Designing a minibinder against a Thermoplasma Mut7-C protein

The target is the Mut7-C RNAse domain-containing protein from Thermoplasma.

Target sequence: MVLETTSSRDGEIKLTVDQMLGKLARWIRLMGYDVYYPSGTVPDDEIITKSRSEGRIIITRDYGMYQKYPMSIFEPYDDINDQLRDFIAHFSSRMKDRFMRCPVCNGRLVKLRSKIPEYLRNHRDVYICTGCHKMYWKGSHYRRIYRKIENLRPKGE

Starting binder sequence: MKKLSEKEIKENEQTMKDAIKLYKNSKSKIPKRLKKKMIKELIKIAEESDYFKKEYEELKKLYKSL

Structure prediction before any mutation:
């Protein structure tokens, strides 16, 4: 039996980042990517098995994991800004104009159409996570994130 | 030629098949240069043994088409 993967239907990139890359996981979820971030001490073999079954590219600082799974990228940098710069170079990434993925739980973000809290009524686009129900909007924090991502892009791309 | 365990053969074969499907997808948003890099690594693995002859030929064809 041959089952089509989610990536073949949508063409979307799906990722795994290892446990050492938690900050990176949150940032690239904010950039709109579906990122599996295993919690706790999930063994490498389980991470690889799940990633293979879901068509995920693994980003890892563990050279052993990198050697075991050909659809992986070794992340040599400790610093989050260098990690983000490296990611943007590999994936040619830009910050999206809309929220798509929850940085906390990886749930899909959907735009609220009603029942917007009073303190958020001045914001055009309020999003809620379908998994954990956290809310997101384009405030000063979002603008700071947007600026940081754009500043990390190589010139001439 | 490199000898692989039954588990390694199964896992590598499945990875190659999944990658072929993923990278043939014309709707894929994976950059072409990253696709080529990953296919090249899979070709190296397939070259090291005789277990993946079919996948090797498909990977080479796919690499040329990108």
């Amino acid at each position: 039996m041959v089952l089509e993967t989610t990536s073949s239907r949508d063409g979307e990139i799906k990722l795994t980042v290892d446990q050492m890359l938690g900050k990176l996981a949150r940032w690239i979820r904010l950039m709109g990517y579906d990122v599996y971030y295993p919690s706790g001490t999930v063994p490498d073999d389980e991470i690889i098995t799940k990633s293979r079954s879901e068509g995920r590219i693994i980003i890892t600082r563990d050279y052993g994991m990198y050697q075991k799974y050909p659809m992986s990228i070794f992340e040599p940098y400790d610093d989050i800004n260098d990690q983000l710069r490296d990611f943007i170079a590999h994936f040619s990434s830009r910050m999206k104009d809309r929220f798509m993925r929850c940085p906390v739980c990886n749930g899909r973000l959907v735009k609220l159409r009603s029942k917007i809290p009073e303190y958020l009524r001045n914001h055009r686009d309020v999003y809620i996570c379908t998994g954990c129900h956290k809310m997101y909007w384009k405030g000063s924090h979002y603008r700071r994130i947007y600026r940081k991502i754009e500043n990390l892009r190589p010139k001439g791309e | 030629m490199k000898k692989l365990s039954e588990k390694e053969i199964k896992e590598n074969e499945q990875t190659m098949k999944d990658a072929i499907k993923l990278y043939k997808n014309s709707k894929s948003k994976i950059p072409k240069r990253l696709k080529k890099k990953m296919i090249k690594e899979l070709i190296k693995i397939a070259e090291e043994s005789d277990y993946f002859k079919k996948e090797y030929e498909e990977l080479k064809k796919l690499y040329k088409s990108l």

All structures and binding outcomes here are computed predictions, untested by experiment.

Step 1. Q: The starting binder has no reliably placed contacts. Is changing Q to E at position 14, P to N at position 31 and L to I at position 34 an upgrade or a downgrade?
A: A predicted downgrade. The variant has no dependable placement either, so contacts cannot explain the result. The starting sequence remains the working design.

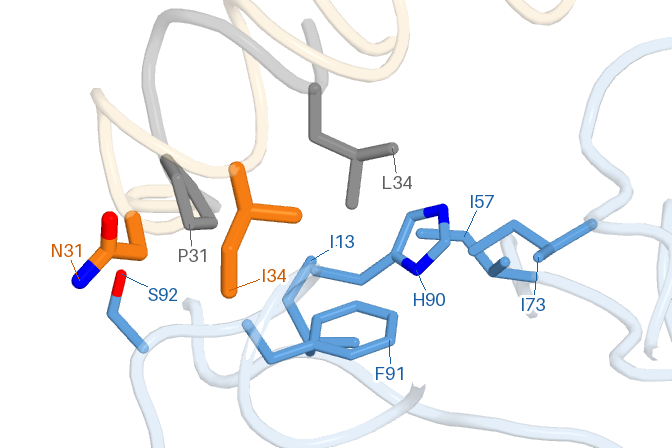
L to I at position 34 and P to N at position 31 near target I73, H90 and F91, with old side chains gray, new ones orange and target residues blue. Each close-up shows one of several predicted models, with close polar atoms joined by dashes; the text goes by what most predictions agree on, which may be fewer bonds.

Step 2. Q: Binder P31, in a loop, has no established partner. Would P to S at position 31 make binding weaker or stronger?
A: Much stronger, by prediction, and this becomes the working design. S31 rests against target H90, and their backbones form a hydrogen bond. Serine probably helps by supplying the backbone NH that proline lacks while staying small.

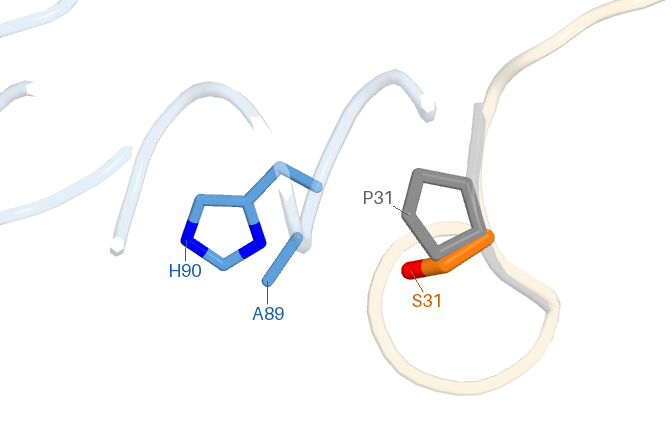
P to S at position 31 near target A89 and H90, with the old binder laid onto the new pose.

Step 3. Q: Binder A19, in helix 1, lies against target M71. How does A to D at position 19 alter recognition?
A: Predicted recognition worsens sharply, and alanine stays. The variant finds no convincing position, perhaps because, in this design, the new charge sits uncompensated beside a nonpolar side chain.

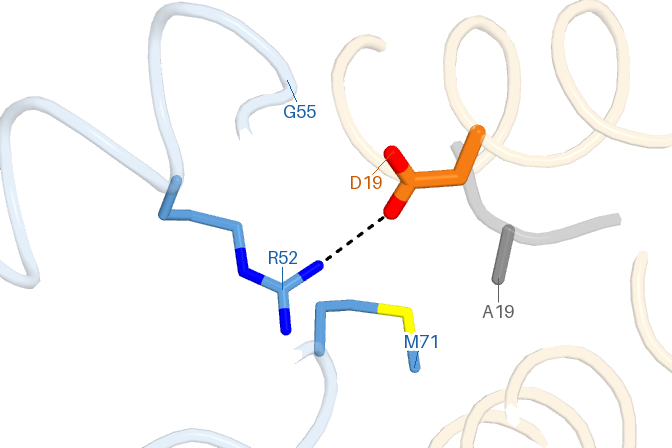
A to D at position 19, with target R52, G55 and M71.

Step 4. Q: Binder N25, in helix 1, grazes target G11. For binding, is N to H at position 25 an upgrade or a downgrade?
A: Neither; the prediction is a sideways move, and asparagine stays. Histidine makes no lasting contact, but there was apparently little to lose.

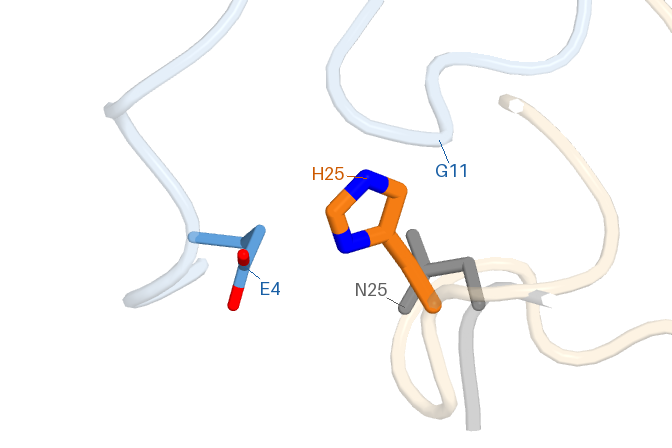
N to H at position 25, with target E4 and G11.

Step 5. Q: Binder K54, in helix 3, has no consistent target contact. Would K to E at position 54 weaken or strengthen binding?
A: Predicted binding is much weaker, so lysine stays. The variant has no reliable placement, which direct contacts do not explain. Reversing the charge might disturb the binder's fold or overall electrostatics.

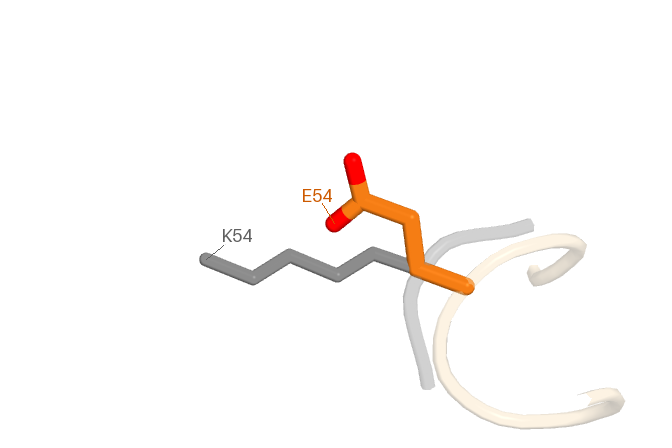
K to E at position 54, with no target residue close enough to draw.

Step 6. Q: Binder K29, in the loop, brushes target I13, H90, F91 and S92. How does K to Q at position 29 alter recognition?
A: Modelled recognition improves, and the substitution is kept. Q29 settles against target I13, although binder K37 loses a hydrogen bond to target Y66. A firm contact may be worth more than several glancing ones.

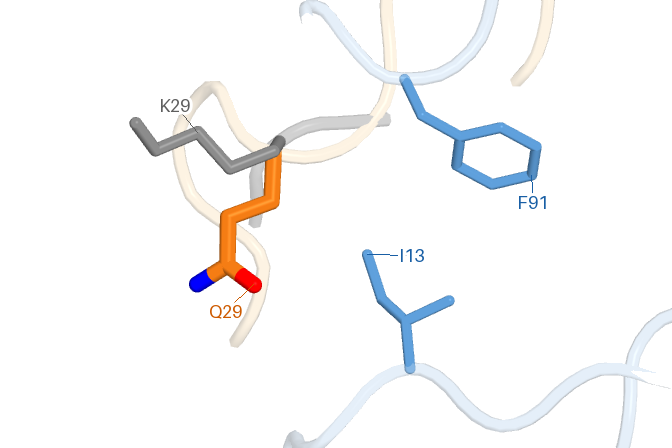
K to Q at position 29, with target I13 and F91.

Step 7. Q: Binder S31 sits against target H90 and hydrogen-bonds to its backbone. Is S to Y at position 31 an upgrade or a downgrade?
A: A large predicted downgrade, so serine stays. The binder no longer docks convincingly, probably because the bulky ring prevents the backbones from approaching closely.

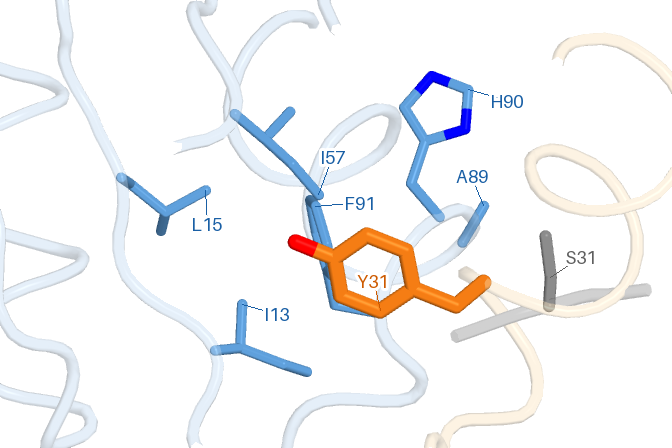
S to Y at position 31 near target A89, H90 and F91, with the variant laid onto the earlier pose.

Step 8. Q: Binder Q29 touches target I13, binder S31 bonds to target H90, and binder L34 meets target I73, H90 and F91. Would Q to E at position 29, S to N at position 31 and L to I at position 34 make binding weaker or stronger?
A: Much weaker, by prediction, and none is kept. No trustworthy placement emerges. Neighbouring anchors may be disrupted together, but no single substitution can be blamed.

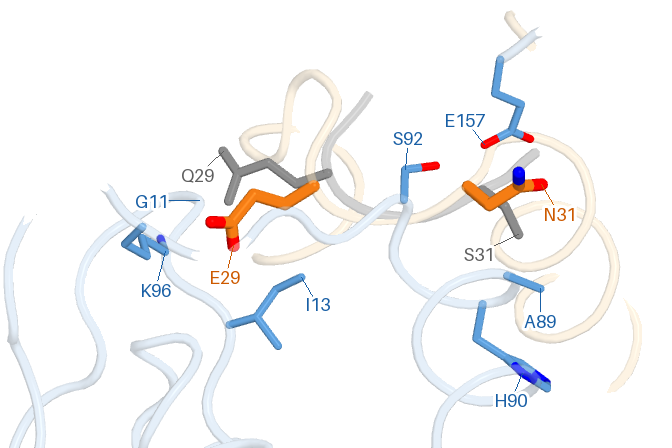
S to N at position 31 and Q to E at position 29, with target G11, I13, A89 and H90.

Step 9. Q: Binder L34, in helix 2, nestles against target I73, H90 and F91. How does L to M at position 34 alter recognition?
A: Computed recognition worsens greatly, and leucine stays. Methionine keeps target I73 and H90 but loses F91, while binder L22 and M38 gain contacts with target I13 and I57, respectively. Leucine's shape seems to matter beyond its being nonpolar.

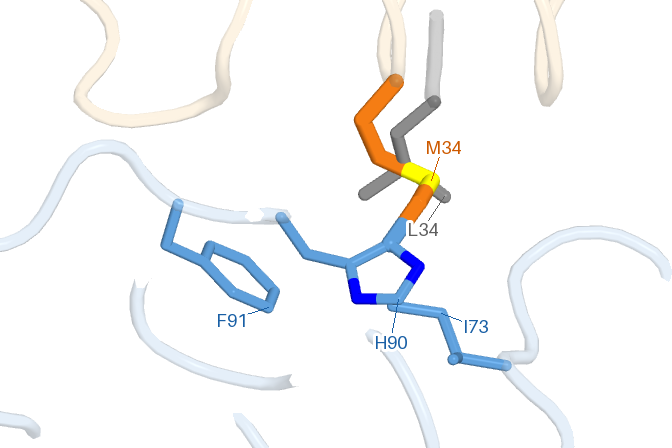
L to M at position 34, with target I73, H90 and F91.

Step 10. Q: Binder S26, in helix 1, has no regular target partner. Is S to I at position 26 an upgrade or a downgrade?
A: A predicted upgrade, carried forward. I26 packs against target I13 and I57, probably covering a nonpolar patch that serine could not. The binder also shifts: its D18 takes over from E11 in a salt bridge with target R52, its T15 loses a hydrogen bond to that arginine, and its I20 reaches target M1.

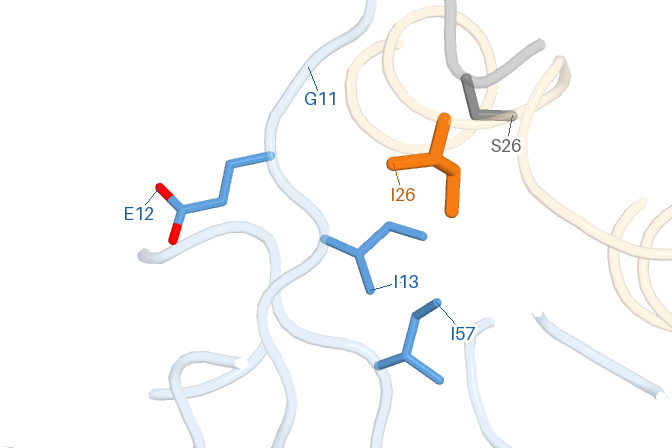
S to I at position 26 near target I13 and I57, with the old binder laid onto the new pose.

Step 11. Q: Binder L34 still contacts target I73, H90 and F91. Would L to N at position 34 give weaker or stronger binding than the working design?
A: Much weaker binding is expected, so leucine stays. Asparagine touches target H90 and hydrogen-bonds to the backbone of A89, but loses I73 and F91. The binder shifts, its E11 and N12 replacing D18 at target R52 and its I20 leaving target M1. The polar bond apparently cannot repay the lost nonpolar packing.

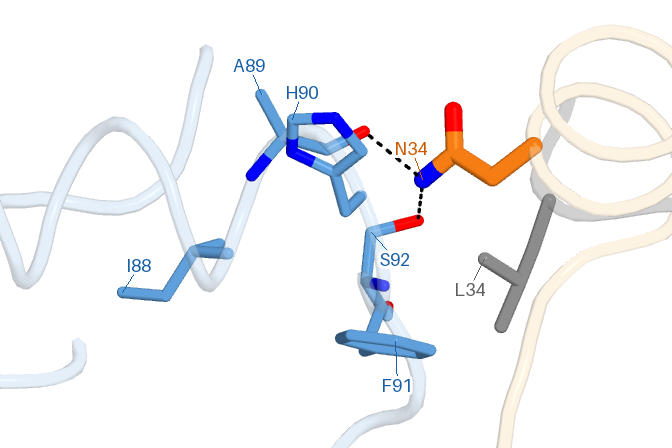
L to N at position 34 near target A89, H90 and F91, with the old binder laid onto the new pose.

Step 12. Q: Binder T15 and A19, in helix 1, touch target P70 and M71, respectively, and binder M38, in helix 2, touches target I57 and M71. How do T to D at position 15, A to D at position 19 and M to F at position 38 alter recognition?
A: Predicted recognition improves, and all three enter the working design. Both aspartates form salt bridges with target R52, and D19 still touches target M71. F38 spans target I57, M71, S72 and I73. Binder D18 loses its salt bridge, and binder I20 leaves target M1 and L3. Charge pairing and broader packing may both help, though neither is isolated. D19 fares badly in step 3, so its effect seems to depend on the surrounding sequence and pose.

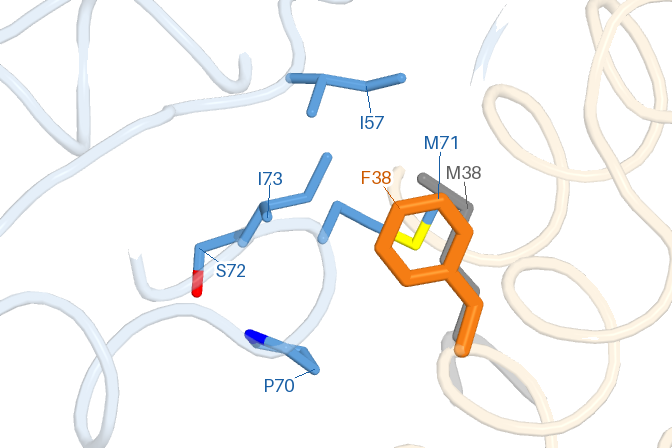
M to F at position 38, with target I57, M71, S72 and I73.

Step 13. Q: Binder N25 now shares a backbone hydrogen bond with target G11. Is N to K at position 25 an upgrade or a downgrade?
A: Neither, by prediction, and asparagine stays. Lysine only skims target G11, suggesting that the bond contributes little.

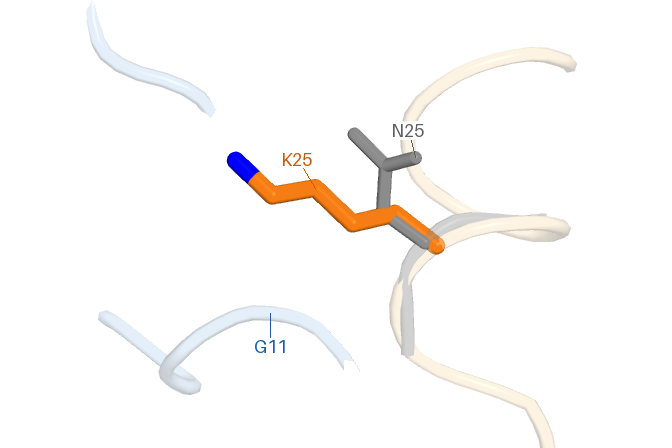
N to K at position 25, with target G11.

Step 14. Q: Binder Q29 leans on target I13 and hydrogen-bonds to the backbone of target G11. Would Q to R at position 29 make binding weaker or stronger?
A: Probably neither; predicted binding is roughly equal, and glutamine stays. Arginine preserves both contacts, which may matter more than its positive charge lying near target R9.

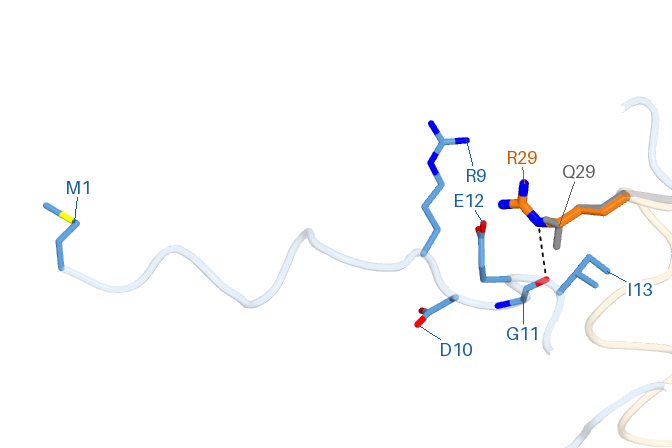
Q to R at position 29, with target R9, G11 and I13.

Step 15. Q: Binder D18, in helix 1, rests against target R52. How does D to H at position 18 alter recognition?
A: Modelled recognition is essentially unchanged, and aspartate stays. Histidine makes the same contact. With binder D15 and D19 already pairing with the arginine, a charge here seems dispensable.

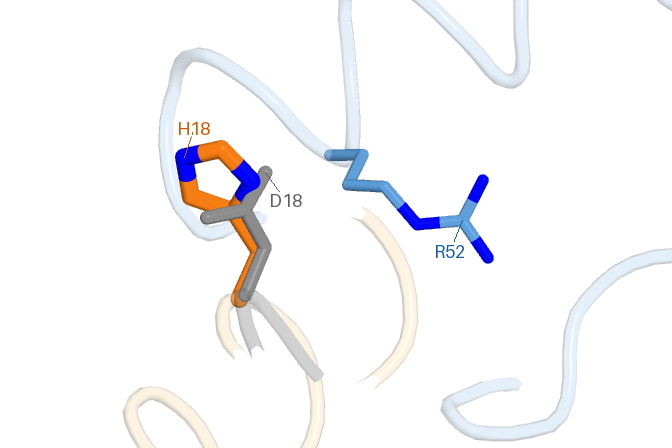
D to H at position 18, with target R52.

Step 16. Q: Binder L22, in helix 1, touches target G55 and M71. In helix 2, binder K37 meets target Y66 and bonds to the backbone of target S72, while binder I45 touches target P70. Is changing L to Y at position 22, K to N at position 37 and I to Y at position 45 an upgrade or a downgrade?
A: A predicted downgrade, and none is kept. Y22 hydrogen-bonds to the target backbone at G55 and I57 and packs more widely. Y45 bonds to the backbone of target Q67, K68 and Y69 and touches K68 and P70. However, N37 holds no stable contact, and binder D18 and D19 lose their packing against target R52 and M71, respectively. These losses may outweigh the gains, but the substitutions cannot be judged separately.

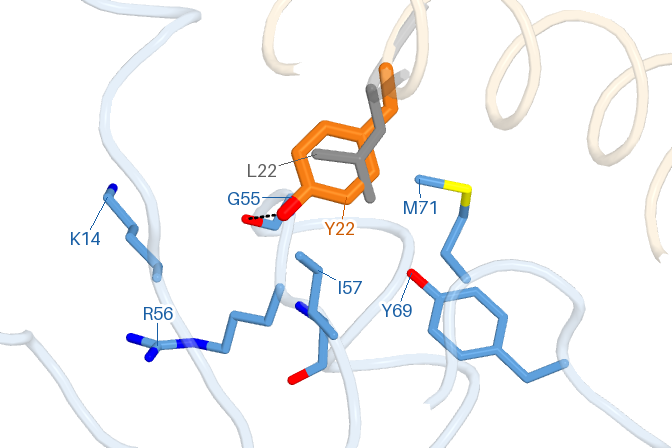
L to Y at position 22, with target G55, R56, I57 and M71.

Step 17. Q: Binder L34 lies against target I73, H90 and F91. Would L to E at position 34 make binding weaker or stronger?
A: Much weaker, by prediction, and leucine stays. Glutamate touches and hydrogen-bonds to target H90 but gives up I73 and F91. Binder S31 and K37 also lose packing against target H90 and Y66, respectively. A charged group probably suits this largely nonpolar patch poorly.

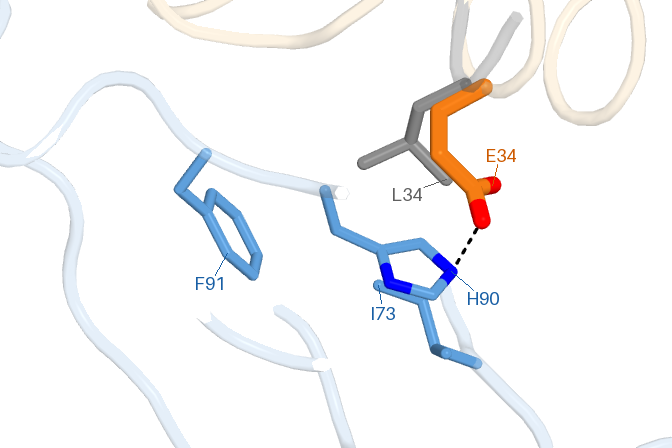
L to E at position 34, with target I73, H90 and F91.

The best design overall comes from step 12. It has a confidently modelled interface and is predicted to bind far better than the start. It carries T to D at position 15, A to D at position 19, S to I at position 26, K to Q at position 29, P to S at position 31 and M to F at position 38.

Final binder sequence: MKKLSEKEIKENEQDMKDDIKLYKNIKSQISKRLKKKFIKELIKIAEESDYFKKEYEELKKLYKSL

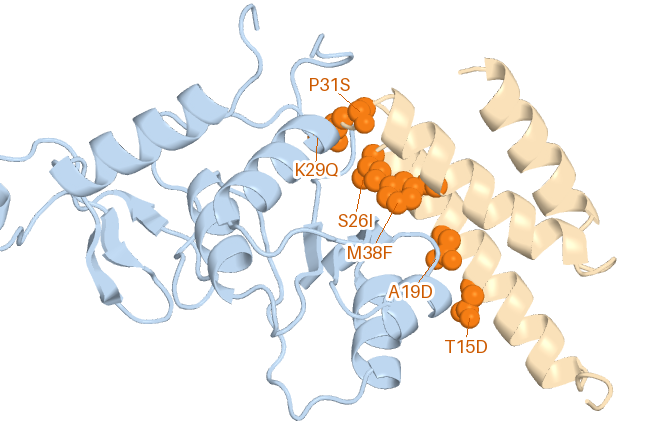
The whole final complex, with the target pale blue, the binder pale orange and side chains that differ from the start as orange spheres.

What does this target want from a binder? The predictions favor well-fitted nonpolar side chains, especially leucine at position 34 against target I73, H90 and F91, and isoleucine at 26 against target I13 and I57. In the loop, they favor a small serine at 31, pairing backbones with target H90, and glutamine or arginine at 29, reaching target I13. They also favor, as a set, aspartates at 15 and 19 beside target R52 with phenylalanine at 38 over target I57, M71 and I73. Binder L22 and K37 add contacts with target M71 and Y66, respectively, and binder E41, L42 and I45 gather around target P70.

Binder positions 18 and 25 tolerate the substitutions tried. The predictions argue against proline or tyrosine at 31, methionine, asparagine or glutamate at 34, and charge reversal at 54. New hydrogen bonds are not expected to help when they cost established packing.